A tryptophan in a loop, just ahead of two closely spaced cysteines, marked the binding site on the target, a peroxiredoxin family protein from Cytophagales. The starting design was an 80-residue minibinder. All structures and effects on binding came from computation, not experiment.

Target sequence: MLADKRKITIHRRGQANVDGQTIQLSELKGKYTLIEFWASWCGPCRAFNPELVELYNDQGFEILGVSLDSNKEKWEKAIEKDGLTWPNVSDLKGDNNEAAMIYGVRDIPDNFLIDENGIIIDRFIRGEKLQMRLKQLFNEKDGL

Starting binder: DELERVRRVVEEALRERYGNVRLEEPEEFERPPGYLFRFRADGRVQPLLVYPSEEDSDESLKRKILDALASGAPNNLMVV

Modelled complex:
């Protein structure tokens, strides 16, 4: 399956982090970024977070967390509890999160892996599959 | 008391699979109702997410948990 039919450009509207600072996707400077849609109330999201933290600490890719929380305190506590050190944003609109609607995210967890040009190169990727994909992508960059 | 029932069944399953392990206090969820446990095995803290069903006996719930533990790698989401 070729990626040509999945080349869509992510809109660069920003959302605020827990400190109220707007973060735009274009501000992330890594070669690969995982846009992770999650929420503090999403059991499977929370269960996946520890392995994502391990991959983040082991691999040199960027993550932008986009939370479908509507309660800021619960969102902040989940970030702290799960050790999420990457940029995390939300508009606090819950299921009506505007980024989620723009990218067609209806159910969480969901994610998009993008390259430095904003091209979506994978979706719904996690665990061993994500780990292997990142190793492949970084090896390709090193060889070229 | 649903929490206490689920905790007991989780403890039994983990004891059978790993022997004595420490089980952290779970986080509870409402959409859908469920419990996220964290336990240490194989040198790392691992998640176990349980969605109990009214149709499950303690034994059937335990079997689902054991099946999830047997089928998953340490980093996989374990959902029952």
């Amino acid at each position: 399956m070729l990626a040509d039919k999945r080349k869509i450009t992510i809109h660069r509207r920003g959302q605020a982090n827990v400190d109220g600072q707007t973060i735009q996707l274009s501000e992330l400077k890594g070669k690969y970024t995982l846009i992770e849609f999650w929420a503090s109330w999403c059991g499977p999201c929370r269960a996946f977070n520890p392995e994502l933290v391990e991959l983040y600490n082991d691999q040199g890719f960027e993550i932008l967390g986009v939370s479908l929380d509507s309660n800021k305190e619960k969102w902040e506590k989940a970030i702290e509890k799960d050790g999420l050190t990457w940029p995390n944003v939300s508009d606090l609109k819950g299921d009506n999160n505007e980024a989620a609607m723009i990218y067609g995210v209806r159910d969480i967890p969901d994610n998009f892996l993008i390259d430095e040009n904003g091209i979506i190169i994978d979706r719904f990727i996690r665990g061993e599959k994500l780990q292997m994909r990142l190793k492949q992508l970084f090896n390709e960059k090193d060889g070229l | 008391d649903e929490l206490e029932r689920v905790r007991r069944v989780v403890e039994e399953a983990l004891r059978e699979r790993y022997g004595n392990v420490r089980l952290e206090e779970p986080e509870e969820f409402e959409r859908p109702p469920g419990y996220l446990f964290r336990f240490r095995a194989d040198g790392r803290v691992q998640p176990l997410l349980v969605y109990p069903s009214e149709e499950d006996s303690d034994e059937s719930l335990k079997r689902k948990i054991l099946d999830a533990l047997a089928s998953g790698a340490p980093n996989n989401l374990m959902v029952v």

Trial 1 placed aspartate, tyrosine, alanine and serine at binder residues Glu27, Phe29, Leu49 and Asn75, respectively. Glu27 had formed a salt bridge with target Arg46, Phe29 had rested on target Trp41, Gly43 and Arg46, Leu49 on target Gly43 and Pro44, and Asn75 on target Glu51. In predicted binding, this was a large step backward from the starting design. No reliable complex emerged, and no single substitution could be blamed.

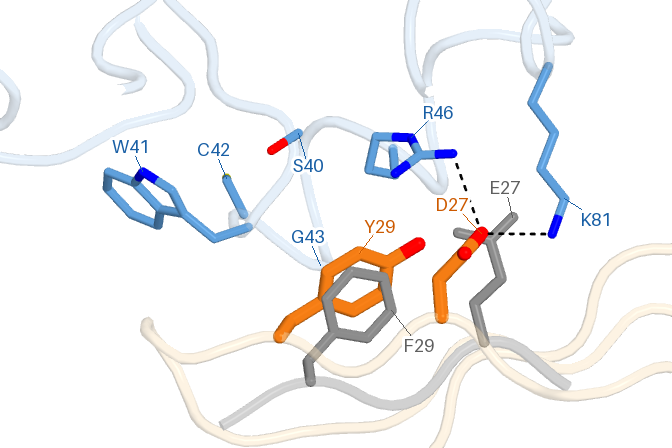
Tyr29 and Asp27 near target Trp41, Arg46 and Lys81, with old side chains gray, new ones orange and target residues blue. The close-ups each come from a single predicted structure, whose polar contacts are dashed; the discussion ignores those that don't recur across predictions.

Trial 2 put glutamine in place of binder Glu27, the strand residue between target Arg46 and Lys81. Given this substitution, the model expected greatly diminished binding, and the binder's placement became uncertain. Glutamine keeps the size but removes the charge, suggesting that these basic neighbors needed an acidic partner.

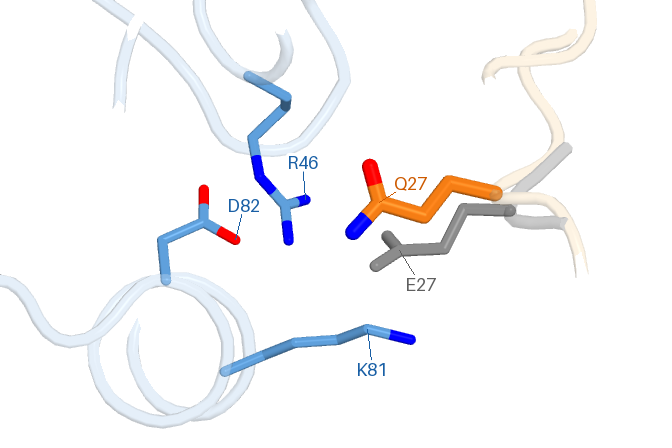
Glutamine in place of Glu27, with target Arg46, Lys81 and Asp82.

Trial 3 put tyrosine in place of binder Arg38 and proline in place of Leu77. Arg38 had paired with target Asp82 close to the positive Arg46 and Lys81, while Leu77 had lain against target Ala47 and Phe48. For this binder, the pair was predicted to be roughly binding-neutral and was not kept. Pro77 preserved the nonpolar contacts, and Tyr38 only grazed the target, so relief of repulsion may have offset the lost salt bridge.

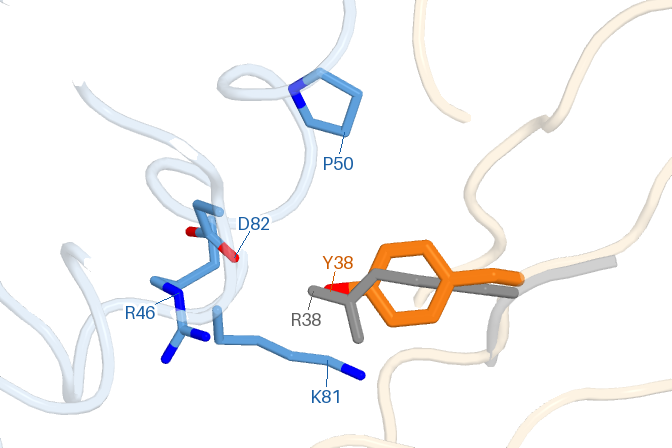
Tyrosine in place of Arg38, with target Arg46, Pro50, Lys81 and Asp82.

Trial 4 introduced valine for binder Phe29, tyrosine for Arg31, glutamine for Pro47 and phenylalanine for Leu77. Arg31 had lacked a steady contact, whereas the others had covered the target from Trp41 to Phe48. The modelled interaction suffered severely, leaving no trustworthy binding mode. Larger side chains may have crowded target Ala47, although none was tested alone.

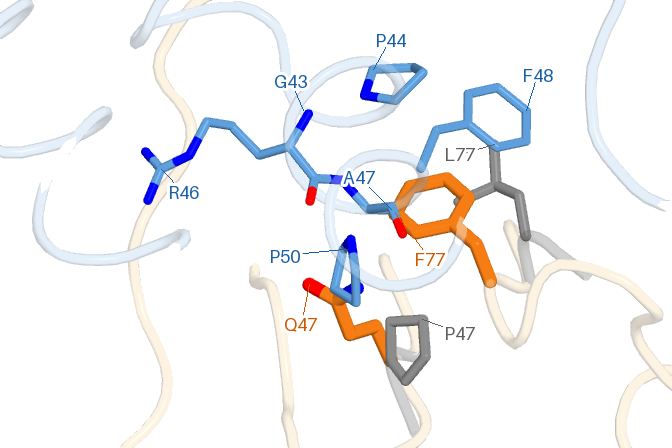
Phe77 and Gln47 laid onto the earlier design's pose, near target Ala47 and Phe48.

Trial 5 introduced leucine for binder Phe29, asparagine for Arg31, glutamine for Asn75 and arginine for Leu77, again changing the residues against target Trp41, Glu51 and Phe48. The predicted outcome was a large loss of binding. The complex could not be placed reliably, but a charge at the nonpolar Ala47 and Phe48 patch was one plausible cause.

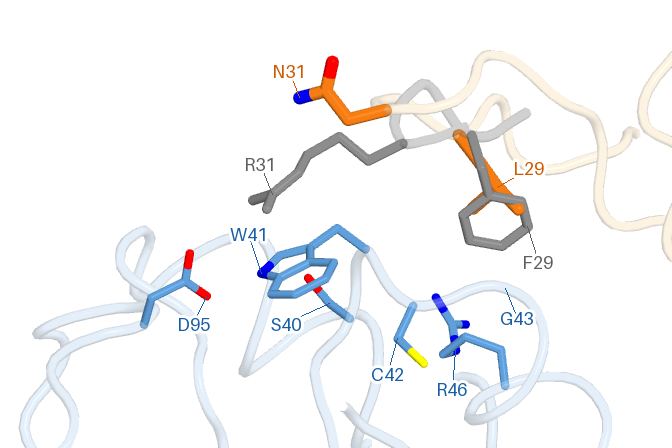
Leu29 and Asn31 near target Trp41, Arg46 and Asp95.

Trial 6 put aspartate in place of binder Glu27, valine in place of Phe29, arginine in place of Gln46 and proline in place of Leu77. All but Gln46 had touched the target helix carrying Arg46. In modelled binding, this was an improvement, and it became the running best. Asp27 formed salt bridges with both target Arg46 and Lys81. Val29 touched only target Gly43, but binder Glu30 gained a backbone-to-backbone hydrogen bond with target Trp41, and Glu25 a backbone hydrogen bond to target Lys81. Shorter side chains may have let the strand settle closer. Asp27 and Val29 had each appeared in a much poorer variant, so context evidently mattered.

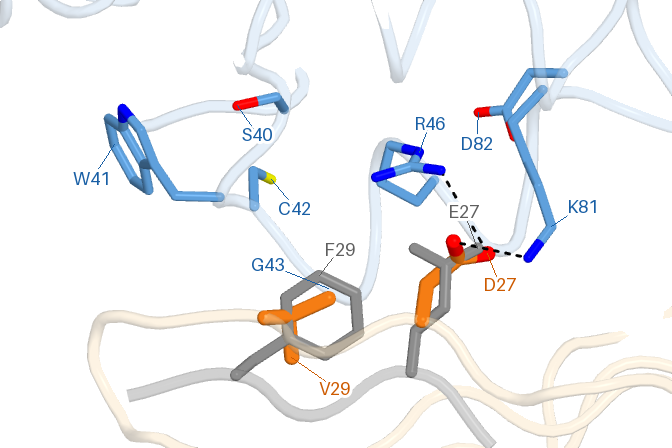
Val29 and Asp27 near target Trp41, Gly43, Arg46 and Lys81.

Trial 7 put histidine in place of binder Arg31, a loop residue that now lay on target Trp41 and paired with Asp95. The model expected diminished binding. Histidine still touched the tryptophan but lost the salt bridge, probably because it is shorter and mostly uncharged.

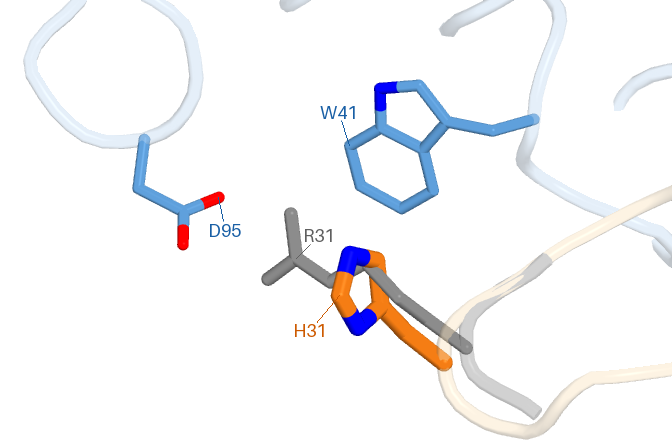
Histidine in place of Arg31, with target Trp41 and Asp95.

Trial 8 introduced arginine for binder Glu25, valine for Asp27, phenylalanine for Tyr51 and aspartate for Asn75. The first two had engaged target Lys81, while Tyr51 had brushed target Gly43 and Pro44, and Asn75 target Glu51. Together they were predicted to hinder binding greatly. Val27 formed no salt bridges, Arg25 lost the backbone hydrogen bond, and Asp75 sat near target Glu51 and Glu128. Poorer charge matching in both regions was the likely reason.

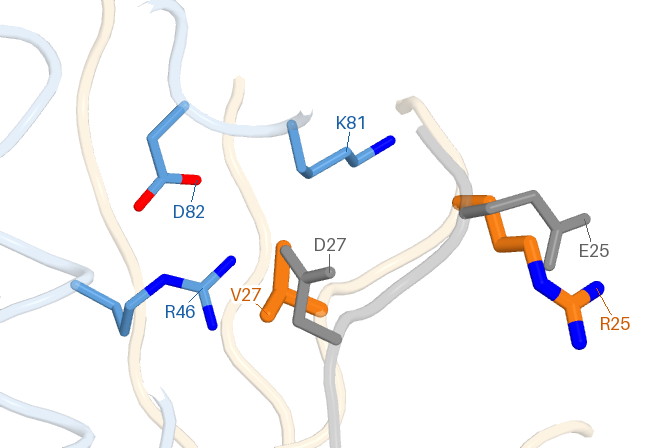
Val27 and Arg25 near target Arg46, Lys81 and Asp82.

Trial 9 restored phenylalanine at binder Val29 and glutamine at Arg46, with aspartate for Arg31 and glutamine for Arg38. Val29 had touched target Gly43, Arg31 and Arg38 had paired with target Asp95 and Asp82, and binder Arg46 had made no steady contact. The predicted interaction suffered. Phe29 covered more of the target, but both salt bridges disappeared, as did the hold of binder Glu30 on target Trp41. The extra packing apparently could not compensate.

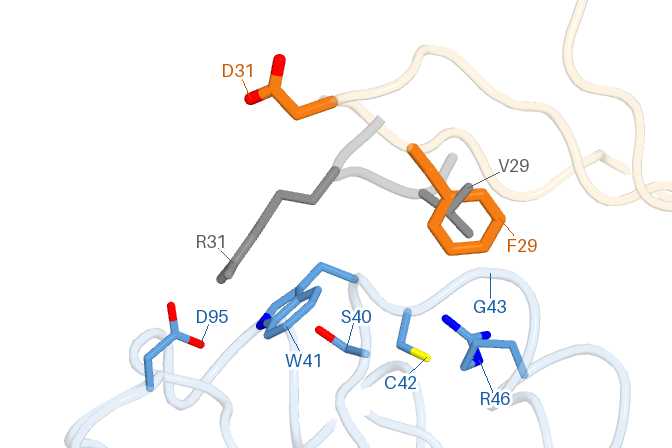
Phe29 and Asp31 near target Trp41, Arg46 and Asp95.

Trial 10 placed glutamine at binder Asp27 and Val29, tryptophan at Glu30 and tyrosine at Asn75. The old residues had met target Arg46, Lys81, Gly43, Trp41 and Lys74 and, lightly, Glu51. The computed outcome was a large loss of binding, with no dependable arrangement of the chains. Removing the charge at binder position 27 may have sufficed, as in trial 2.

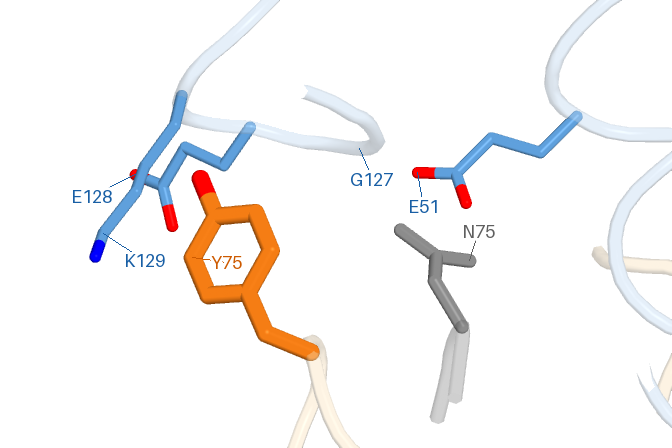
Tyr75 laid onto the earlier design's pose, near target Glu51 and Glu128.

Trial 11 introduced lysine for binder Glu30, isoleucine for Arg31, aspartate for Leu49 and alanine for Pro77. The first two had held target Trp41 and paired with Lys74 and Asp95, while the others had covered target Gly43, Pro44, Ala47 and Phe48. In predicted binding, this was a long step backward, and no clear docking was found. Lost charge pairs and an acid against a nonpolar surface could each have contributed.

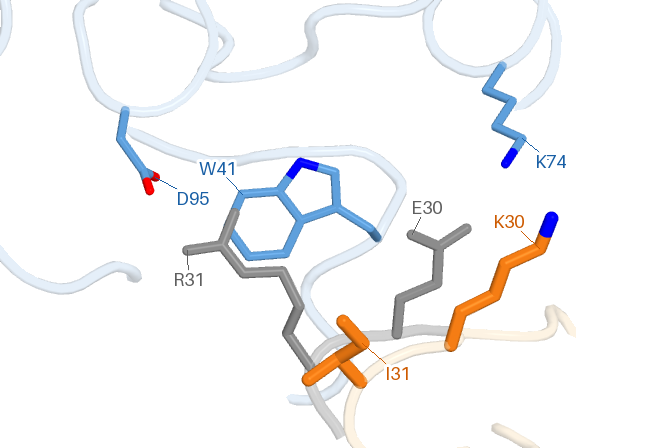
Ile31 and Lys30 laid onto the earlier design's pose, near target Trp41, Lys74 and Asp95.

Trial 12 put tyrosine in place of binder Arg17, a helix residue off the interface, and alanine in place of Pro47, which had rested on target Ala47. The model expected improved binding, and both were carried forward. The new alanine kept that contact, and binder Arg44 gained a salt bridge with target Glu54, although Glu30 lost its own with target Lys74. Unlike proline, alanine has a backbone NH and may have suited the strand better, but its effect was not isolated.

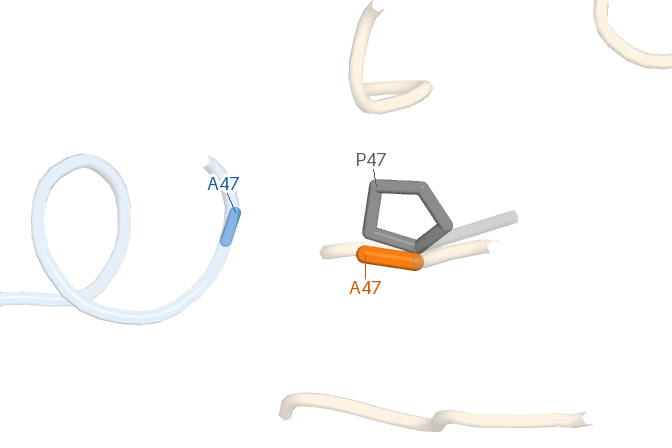
Alanine in place of binder Pro47, with target Ala47.

Trial 13 put histidine in place of binder Tyr51 and glutamine in place of Asn76, which had lightly touched target Gly43 and Pro44, and Phe48, respectively. The pair was predicted to hinder binding. Neither new residue made steady contact, though such faint losses hardly explained the result.

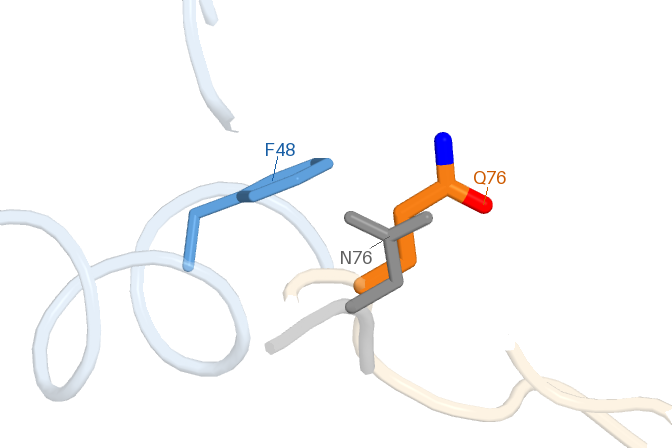
Glutamine in place of Asn76, with target Phe48.

Trial 14 put tryptophan in place of binder Glu30, which had lain against target Trp41 and bonded to its backbone. The modelled interaction suffered. Trp30 retained both contacts and added packing on target Lys74, so the contacts offered no explanation. An acid may simply have suited the nearby lysine better.

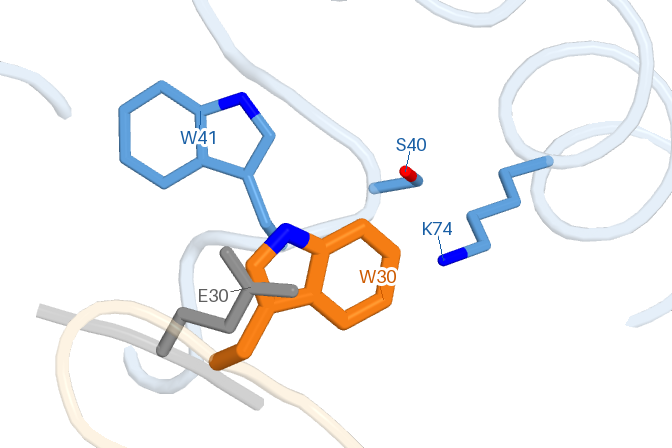
Tryptophan in place of Glu30, with target Trp41 and Lys74.

Trial 15 put tyrosine alone in place of binder Arg38, still paired with target Asp82 near Arg46 and Lys81. The predicted outcome was a gain in binding, and the substitution was kept. Tyr38 packed on target Pro50 and Asp82 and hydrogen-bonded to Asp82 and the Arg46 backbone, without the like-charge repulsion. It had scarcely reached the target in trial 3, so the intervening substitutions had probably positioned it better.

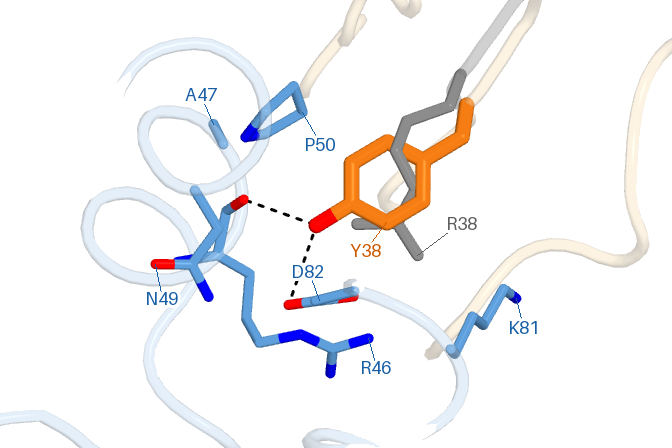
Tyrosine in place of Arg38, with target Arg46, Pro50 and Asp82.

Trial 16 introduced tyrosine for binder Arg7 and serine for Glu12 in the first helix, with leucine for Met78 and serine for Val79 in the last strand. None had touched the target steadily. In computed binding, this was an improvement and became the running best. The new residues also stayed off the interface, while binder Leu49 gained contact with target Ala47. Any benefit was presumably indirect.

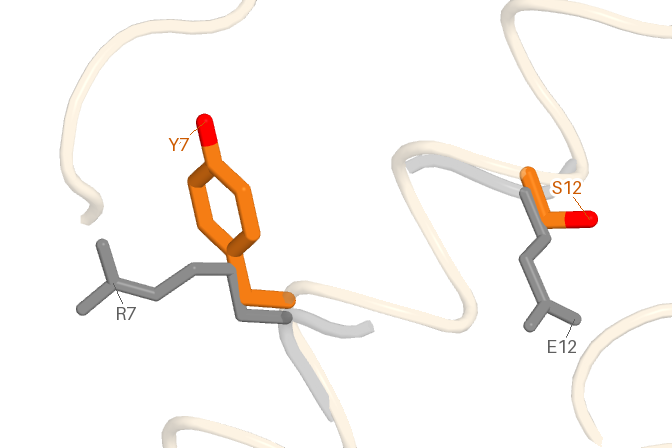
Tyr7 and Ser12, with no target residue close enough to be drawn.

Trial 17 put lysine in place of binder Val45, which had rested on target Pro50, and alanine in place of Asn76, which had skimmed target Glu51 and Glu128. The model expected essentially unaltered binding, and neither was kept. Lys45 retained the packing and hydrogen-bonded to the target Lys81 backbone, while the Ala76 backbone bonded to target Glu51. These bonds may have barely repaid the cost of displacing water.

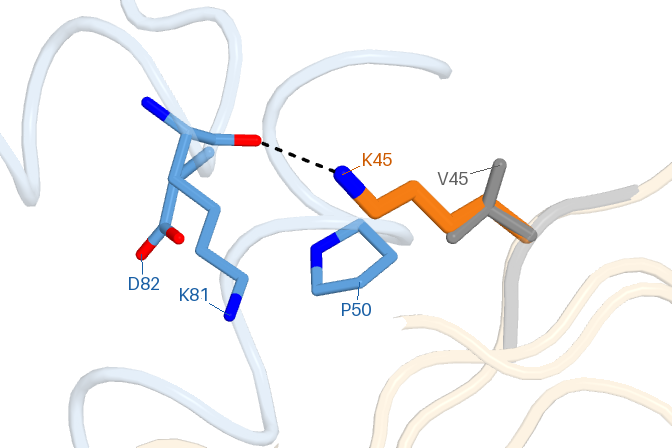
Lysine in place of Val45, with target Pro50, Lys81 and Asp82.

Trial 18 put methionine in place of binder Glu30, beside target Trp41, and glutamate in place of Leu36, which had packed on target Arg46 and Ala47. The pair was predicted to hinder binding severely, and no credible complex formed. Burying a charge at position 36 was a plausible cause, although replacing Glu30 had also been unfavorable in trial 14.

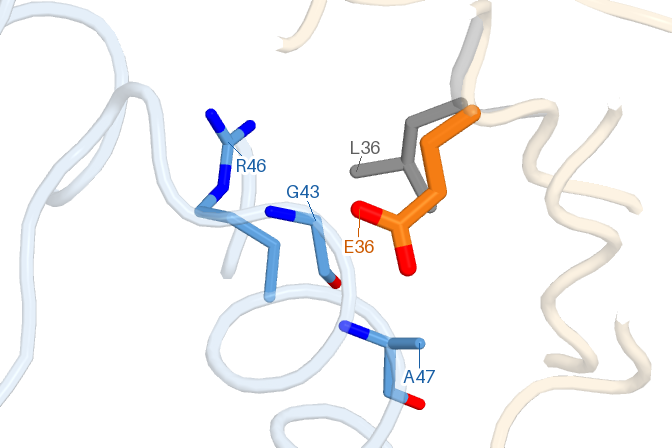
Glu36 laid onto the earlier design's pose, near target Gly43, Arg46 and Ala47.

The best design overall came from trial 16 and combined the substitutions of trials 6, 12, 15 and 16. Its interface was confidently modelled, and its predicted binding was far better than that of the start.

Final binder: DELERVYRVVESALREYYGNVRLEEPDEVERPPGYLFYFRADGRVRALLVYPSEEDSDESLKRKILDALASGAPNNPLSV

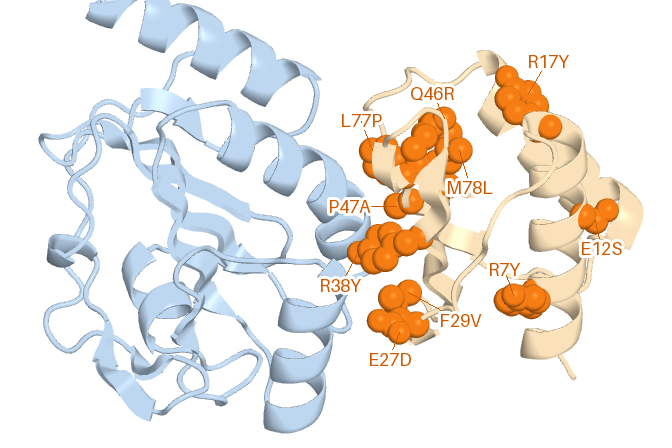
The final complex, with the target pale blue, the binder pale orange and side chains that differ from the start as orange spheres.

Overall, the predictions favored a nonpolar center ringed by matched polar groups. At the center, binder Leu36, Ala47, Leu49 and Pro77 covered the target helix from Gly43 to Phe48. Around it, they favored an acid at binder position 27 for target Arg46 and Lys81, arginine at 31 for target Trp41 and Asp95, and a well-seated tyrosine at 38 for target Pro50 and Asp82. The best design also had a small valine at 29, Glu30 bonded to the target Trp41 backbone, and Arg44 paired with target Glu54. The predictions disfavored neutralizing position 27 or replacing Glu30 and, on evidence from combined substitutions only, placing charged or bulkier residues in the center or an acid near target Glu51 and Glu128.